Researcher: How does a small protein grip a helical surface crowded with negatively charged glutamates, with a few nonpolar side chains among them? That is the problem at this site on YciE, a ferritin-like metal-binding protein from Chitinophagaceae.

The target sequence is: MATRTQTKSKTSTQSRSTGRSAAGNKSVTGSRTAPKSSSSSRSKSNKGQNEDMPNSKFHELFVDQLKDIYWAEKNLVKALGKMQKAATSEELAEAIATHQEQTRGQVERLEQVFESIGQTAKAKKCPAMEGLIAEGQEVIEDTEEDSAVRDAGLIICCQKIEHYEIASYGSLRTLAGKMGHEEAVQLLEQTLNEEKETDVLLTQLAESSVNEEAAAE

The starting minibinder, 65 residues long, is: QRKMSVEQRQIRIIRRMLKKPLSKEQAERLKKLIERLIKQARDDGDDEDVRELIELLEEIIKKLQ

Backbone model:
Amino acid sequence: MATRTQTKSKTSTQSRSTGRSAAGNKSVTGSRTAPKSSSSSRSKSNKGQNEDMPNSKFHELFVDQLKDIYWAEKNLVKALGKMQKAATSEELAEAIATHQEQTRGQVERLEQVFESIGQTAKAKKCPAMEGLIAEGQEVIEDTEEDSAVRDAGLIICCQKIEHYEIASYGSLRTLAGKMGHEEAVQLLEQTLNEEKETDVLLTQLAESSVNEEAAAE
Amino acid sequence: QRKMSVEQRQIRIIRRMLKKPLSKEQAERLKKLIERLIKQARDDGDDEDVRELIELLEEIIKKLQ
């Protein structure tokens, strides 16, 4: 029994080669989510030999990405306050303020996610969200106060942020599911759906402004 | 004064959007959003939000006729 099982430890060589191809280190240049690590989960090189193997590397990635989005959400709350004050359209300002309050709830929901997996809620700087927030500040600096152009720029920035969040929460939900963190899956999916809804509202605002101008012709 | 919930603010925003002229594509998009929000409100047990959202759904359906 043991000697043939040790012959199957050559299978760990197969796992090593799969691990090498799945090493997200090479994809680090432009992406923090490491999408290739999720594709390597399909290979699941641990066929039958890793039933006791802790998911420590997936766990580390998952927790690291949770810390990243936690920082992102906390800083987005502040940025949305500034964007709301800069918005000229009452409809846009109200939509931004509404989403700001929703985002505060999403920060709290992330804390529930951390608790559900036995981890301390801790923020890790998110360079992607930092850059998106900086673009929003640039729109404000580069446009006139009380202008429709500023409002259009703010909608663009908010939609970019929403799509970043949709990608991030979709990825986090997938990782949580692979690790069997069912409560985290439910919490992350709730936020994912909320971000998709906000994206729809922002699209509607953008198109309504264009239609209103066209109708005035 | 008591602060409106996020859901009640969303309902107010959608109601204001329905007061404006909408293309068929815009109305279809809002209809789908309202339908999702109804499901969400039912799942949450918020019967008042369900009722308000159904009223918005009926209004958007009339706009599509």
């Amino acid at each position: 029994m043991a000697t043939r099982t040790q012959t199957k430890s050559k299978t760990s060589t197969q796992s090593r080669s799969t691990g090498r191809s799945a090493a997200g280190n090479k994809s680090v240049t432009g992406s923090r989510t490491a999408p290739k690590s999720s594709s390597s989960s399909r290979s699941k090189s641990n066929k039958g030999q890793n039933e006791d193997m802790p998911n420590s590397k997936f766990h580390e990635l998952f927790v690291d990405q949770l810390k990243d989005i936690y920082w992102a959400e906390k800083n987005l709350v502040k940025a949305l306050g500034k964007m709301q004050k800069a918005a000229t359209s009452e409809e846009l300002a109200e939509a931004i303020a509404t989403h700001q309050e929703q985002t505060r709830g999403q920060v709290e929901r992330l804390e529930q996610v951390f608790e559900s997996i036995g981890q301390t809620a801790k923020a890790k700087k998110c360079p992607a969200m930092e850059g998106l927030i900086a673009e929003g500040q640039e729109v404000i600096e580069d446009t006139e106060e009380d202008s429709a152009v500023r409002d259009a720029g703010l909608i663009i920035c908010c939609q970019k942020i929403e799509h970043y969040e949709i990608a991030s929460y979709g990825s986090l939900r997938t990782l949580a599911g692979k690790m069997g963190h069912e409560e985290a899956v439910q919490l992350l999916e709730q936020t994912l759906n909320e971000e998709k809804e906000t994206d729809v509202l922002l699209t509607q605002l953008a198109e309504s402004s264009v239609n209103e101008e066209a109708a005035a012709e | 004064q008591r602060k409106m919930s996020v859901e009640q603010r969303q309902i107010r925003i959608i109601r204001r959007m329905l007061k404006k002229p909408l293309s068929k594509e815009q109305a279809e998009r809002l209809k789908k959003l309202i339908e999702r929000l109804i499901k969400q409100a039912r799942d949450d047990g918020d019967d008042e939000d369900v009722r308000e959202l159904i009223e918005l759904l009926e209004e958007i359906i009339k706009k599509l006729q």

Modeller: All structures and binding outcomes here are computed predictions, not experimental measurements. At the start, the binder's first helix lies against the target's E90 to Q102 stretch and reaches L201, Q204 and L205. Its second helix runs along the target from E197 to N211. Each trial edits the best design so far, the reference, and is compared with it.

Researcher: What does Q40R do in the second helix?

Modeller: It is predicted to be advantageous. Q40 only grazes the target's E197, whereas the longer, positively charged arginine forms a salt bridge with it. That pairing of opposite charges probably explains the gain, and this design becomes the reference.

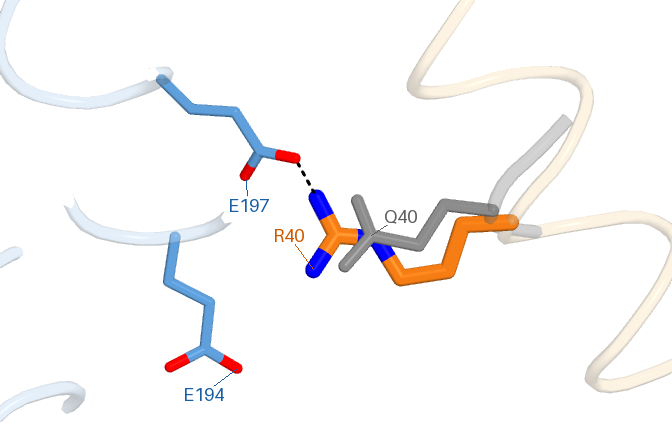
Q40R is shown with the old side chain in gray, the new one in orange, and target residues E194 and E197 in blue. Throughout, dashed lines are the polar contacts of just the one model drawn; only those that persist from model to model count as bonds in the text.

Researcher: And R29H, in the same helix?

Modeller: This variant is expected to be a much weaker binder, so R29 stays. Arginine rests against target V200, hydrogen-bonds to Q204 and forms a salt bridge with E207. Histidine merely brushes V200 and Q204. Shorter and mostly neutral, it seems unable to supply the same reach and charge.

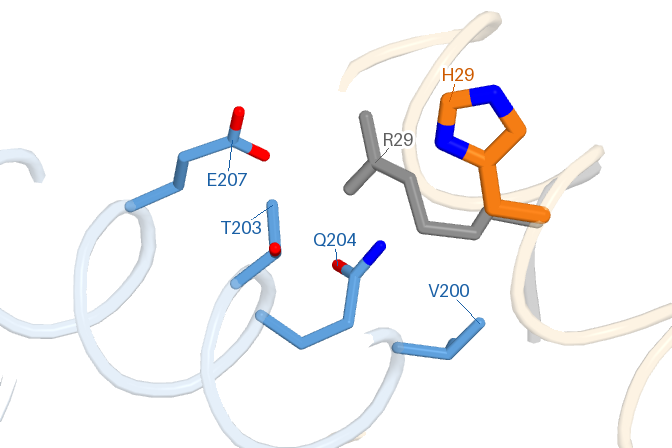
R29H is shown beside target V200, T203, Q204 and E207.

Researcher: What about L33F, a turn further along?

Modeller: It is predicted to be severely damaging and is dropped. L33 nestles against target E197, V200 and L201. With phenylalanine, the binder cannot be placed reliably, so there are no new contacts to interpret. The rigid ring may be too bulky for the space that leucine fills.

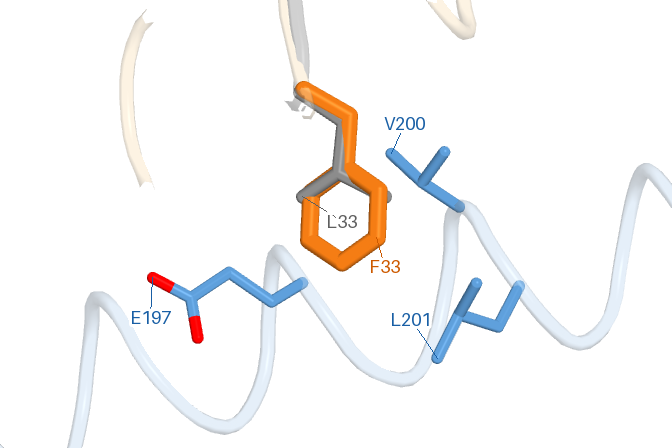
L33F is laid onto the earlier design's pose, beside target E197, V200 and L201.

Researcher: How does M17L+K19Q+K20G fare, where the first helix meets the loop?

Modeller: A weaker binder is expected, and the reference stands. M17 lies against target L201, Q204 and L205, while leucine keeps only Q204. Glycine removes K20's salt bridges to target E91 and E212. Position 19 has no persistent contact either way. Lost packing or lost charge pairing could be responsible, but this trial cannot separate them.

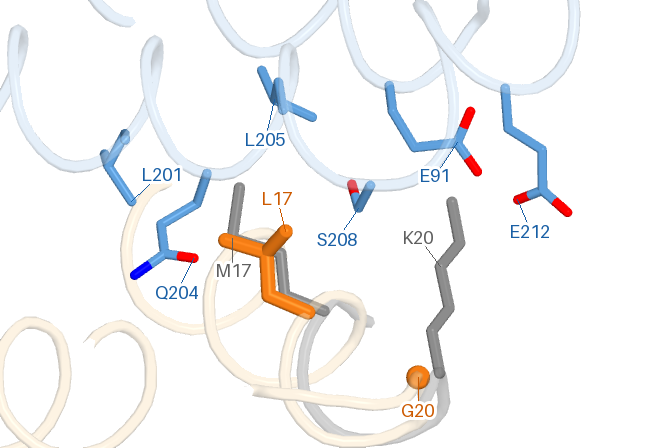
M17L and K20G are shown with target E91, L201, Q204, L205, S208 and E212.

Researcher: What happens with L22E in the loop?

Modeller: The edit is predicted to be damaging and is not kept. Both side chains only skim target Q204, and binder Q26 even gains a hydrogen bond to the backbone of target E207. The contacts do not explain this loss.

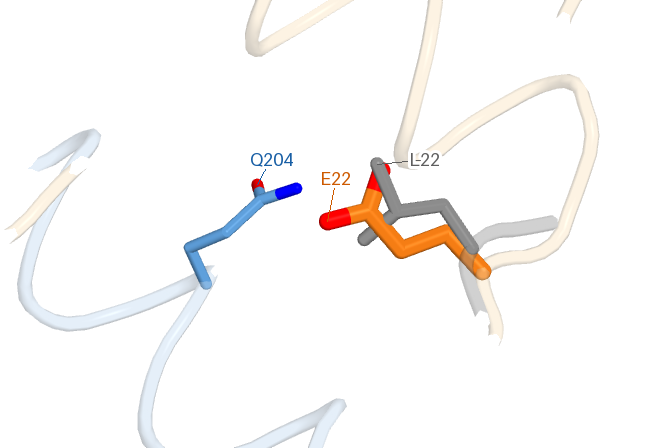
L22E is shown near target Q204.

Researcher: And R16M+M17G+K20Y?

Modeller: Together they are expected to give a weaker binder, so none is retained. Methionine at 16 still touches target E91 but loses the salt bridge to E94. Glycine at 17 gives up nearly all of M17's packing, and tyrosine at 20 trades salt bridges for contact with target S208 and E212.

Elsewhere, binder R9 gains a salt bridge to target E94, and binder Q10 a hydrogen bond to target E197. However, binder Q26 and R29 lose their polar links to the target's Q204 and E207 patch. Glycine may also loosen the helix, but no single edit can be blamed.

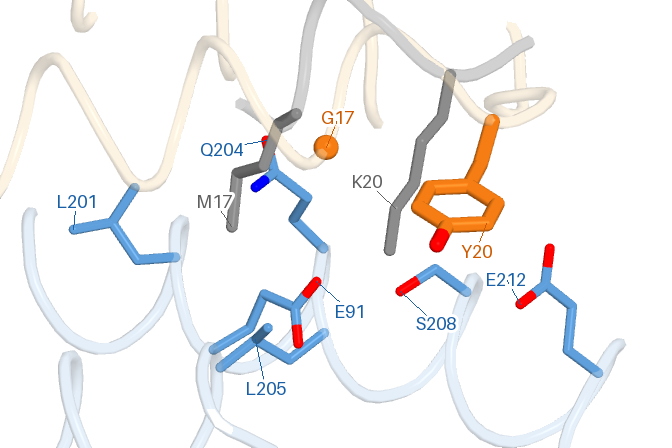
K20Y and M17G are shown with target E91, L201, Q204, L205, S208 and E212.

Researcher: What does Q26H do, early in the second helix?

Modeller: It is predicted to be damaging, and Q26 remains. Glutamine hydrogen-bonds to target E207. Histidine does too, while adding packing against Q204 and E207 and a backbone hydrogen bond with Q204. The extra contacts bring no predicted benefit and leave the decline unexplained.

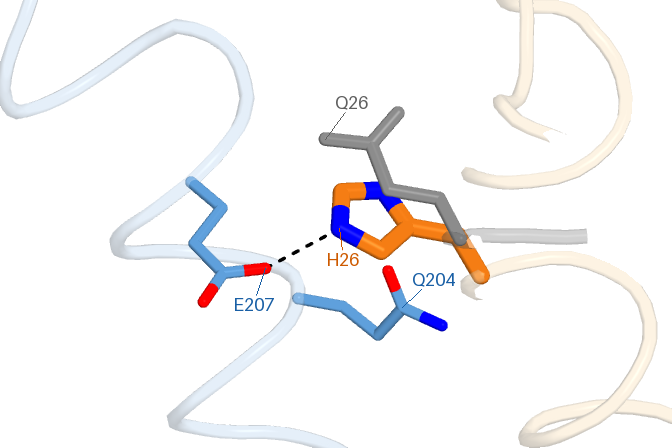
Q26H is shown beside target Q204 and E207.

Researcher: How about I13D in the first helix?

Modeller: A far weaker binder is expected, so the edit is discarded. I13 sits against target E94 and A95, whereas the aspartate variant has no dependable bound arrangement. It probably suffers both from losing nonpolar packing and from bringing a negative charge to an acidic surface.

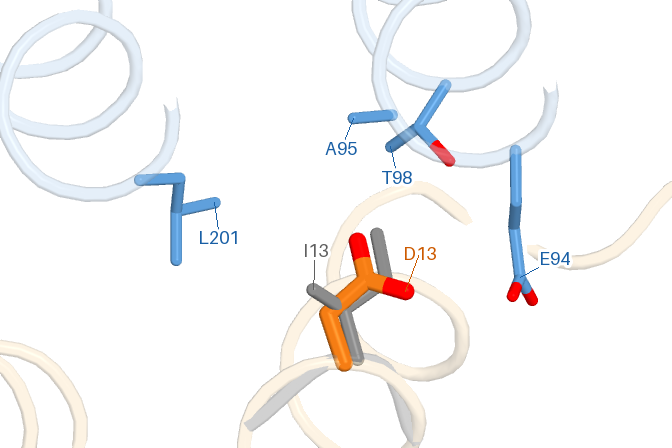
I13D is laid onto the earlier design's pose, beside target E94, A95, T98 and L201.

Researcher: What comes of R2N+R29L+L30V?

Modeller: This combination is predicted to be very damaging and is set aside. Position 2 has no lasting contact before or after, and valine at 30 still meets target Q204. Leucine at 29 touches target T203 and Q204 but cannot make arginine's hydrogen bond or salt bridge. Nearby, binder L33 loses target V200, while binder K32 and R36 pick up target V200 and K196, respectively. Given R29H, losing arginine is a plausible cause, though it is not isolated here.

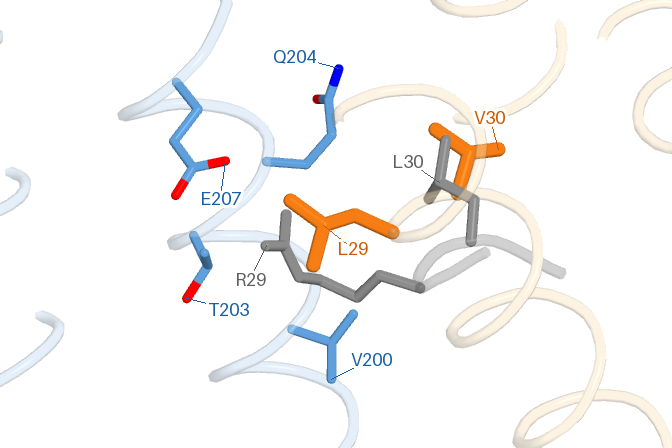
R29L and L30V are shown with target V200, T203, Q204 and E207.

Researcher: And L30S by itself?

Modeller: It is expected to be a much weaker binder, leaving the reference unchanged. Leucine presses against target Q204, while serine hydrogen-bonds to it, and binder L37 gains contact with target E197. These new contacts apparently cannot replace the nonpolar bulk at position 30.

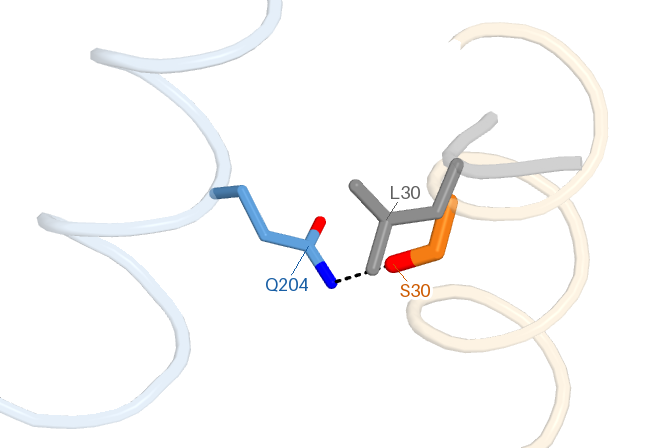
L30S is shown beside target Q204.

Researcher: What does R9Q do in the first helix?

Modeller: It is predicted to be tolerated, with essentially no change, so it is not adopted. Glutamine keeps arginine's packing against target T98 and adds a hydrogen bond to it. A positive charge seems unnecessary here.

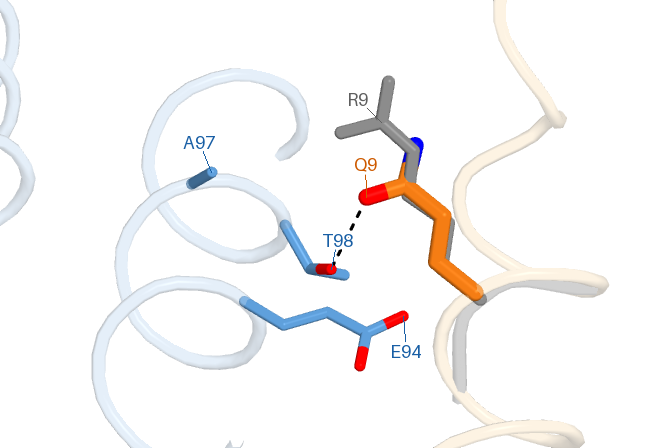
R9Q is shown with target E94, A97 and T98.

Researcher: How does R16K compare?

Modeller: Binding is expected to stay about the same, and R16 remains. Lysine loses the packing against target E91 but preserves the salt bridge with E94, suggesting that either positive side chain can serve.

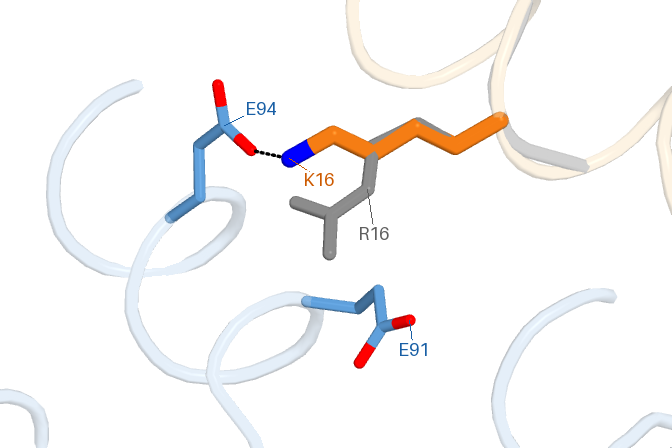
R16K is shown near target E91 and E94, with the old binder laid onto the new pose.

Researcher: What about R12K+R16K+R29Y?

Modeller: The set is predicted to be highly damaging and is rejected. R12 packs and pairs with target E94, but lysine there makes no stable contact. Lysine at 16 now pairs with target E90 instead of E94. Tyrosine at 29 only brushes target V200 and Q204, losing arginine's polar links. Since R16K alone is tolerated, suspicion falls on the other edits or on their combination.

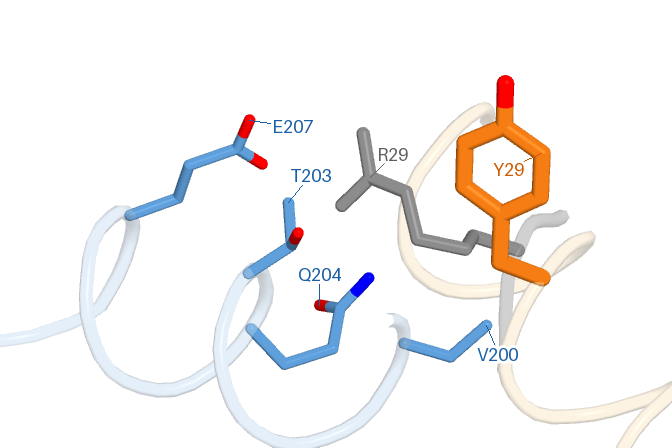
R29Y is shown beside target V200, T203, Q204 and E207.

Researcher: What happens with L30M?

Modeller: This design is expected to be a stronger binder and becomes the reference, carrying Q40R+L30M. Both leucine and methionine lie against target Q204, so the contacts alone do not explain the gain. Flexible methionine may fit more comfortably while keeping the nonpolar bulk that serine lacks.

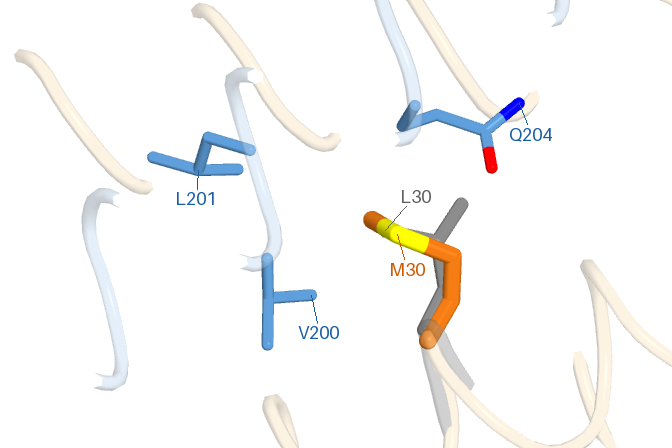
L30M is shown with target V200, L201 and Q204.

Researcher: And R29Y alone on this reference?

Modeller: It is predicted to be severely damaging, so arginine stays. Tyrosine rests on target Q204 but loses the hydrogen bond to it, the V200 packing and the E207 salt bridge. Binder M17 also loses target L201. New contacts from binder V6 to target T98 and from binder R16 to target E90 appear not to compensate.

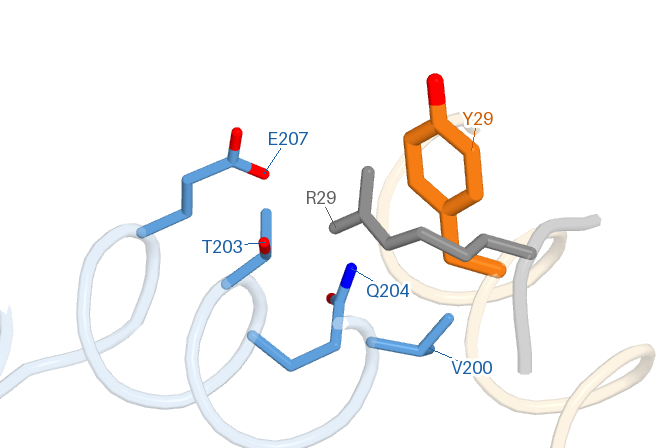
R29Y is shown with target V200, T203, Q204 and E207.

Researcher: How does R9M+Q10M+I13L fare along the first helix?

Modeller: The combination is predicted to be advantageous, and all three edits enter the reference. Methionine at 9 extends the packing from target T98 to A97 and E101. Position 10 still only grazes the target, now including L201. Leucine at 13 keeps target A95 and exchanges E94 for E91, while binder R16 gains a salt bridge to target E90. Broader packing is a plausible explanation, since even glutamates offer nonpolar carbon along their side chains, but the credit belongs to the set.

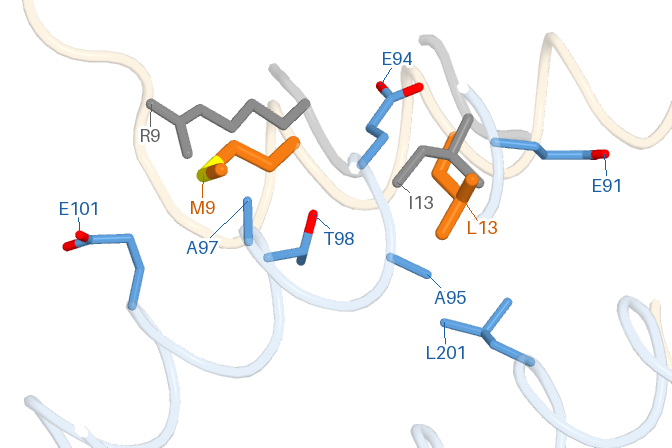
I13L and R9M are shown with target E91, E94, A95, A97, T98, E101 and L201.

Researcher: What does the charge reversal K20E do?

Modeller: It is predicted to be tolerated, with no clear change, and K20 stays. The salt bridge to target E91 gives way to neighbouring negative charges, but glutamate also hydrogen-bonds to target S209. That bond may offset the repulsion, or this loop's salt bridge may simply contribute little.

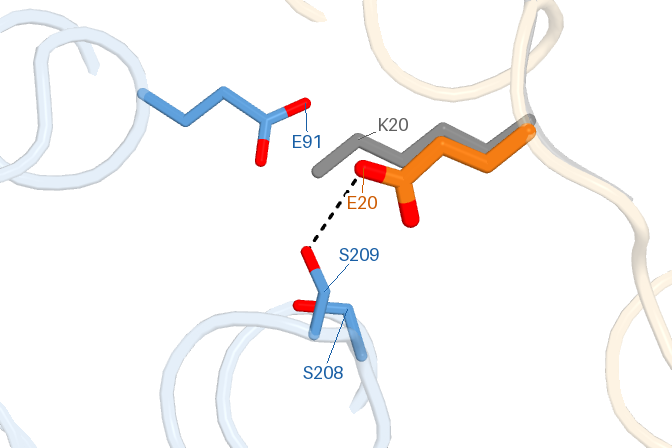
K20E is shown near target E91, S208 and S209.

Researcher: What about R29Y with the revised first helix?

Modeller: A much weaker binder is again expected, and the reference holds. Tyrosine scarcely reaches target V200, and arginine's links to Q204 and E207 are gone. The ring seems unable to stand in for a long, positively charged side chain.

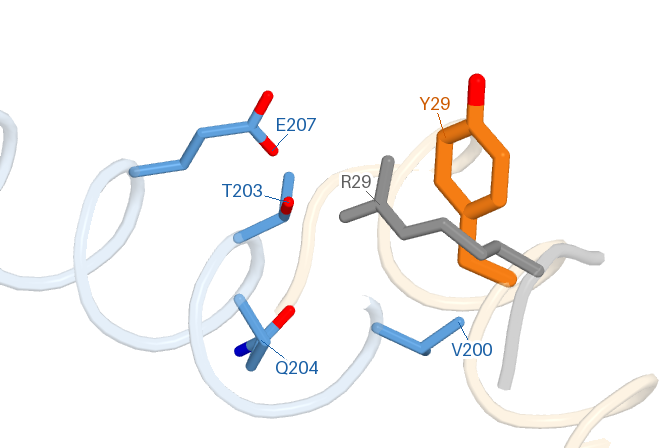
R29Y is shown next to target V200, T203, Q204 and E207.

Researcher: Which design comes out best overall?

Modeller: The one carrying R9M+Q10M+I13L+L30M+Q40R. It is expected to be a far stronger binder than the start, and its interface is modelled with confidence.

Its sequence is: QRKMSVEQMMIRLIRRMLKKPLSKEQAERMKKLIERLIKRARDDGDDEDVRELIELLEEIIKKLQ

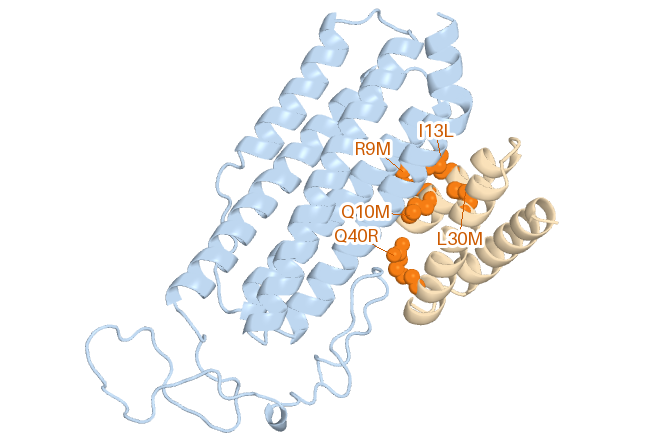
The whole final complex is shown with the target in pale blue, the binder in pale orange, and side chains that differ from the start as orange spheres.

Researcher: So what does this target want from a binder?

Modeller: The predictions favor well-fitted nonpolar packing flanked by positive charges that reach particular glutamates. On the binder's second helix, that means arginine at 29 for target Q204 and E207, and arginine at 40 for target E197. Between them, they favor methionine at 30 against target Q204 and leucine at 33 against target V200 and L201.

On the first helix, they favor M9, M10 and L13 as a group. Binder M17 covers target L201 and L205, and binder R12 pairs with target E94, though neither is edited alone. Position 16 accepts arginine or lysine, while positive charge appears dispensable at 9 and 20.

The changes to avoid most are replacing R29, putting aspartate at 13, shrinking 30 to serine and enlarging 33 to phenylalanine. L22E and Q26H are also disfavored, for reasons their contacts do not reveal.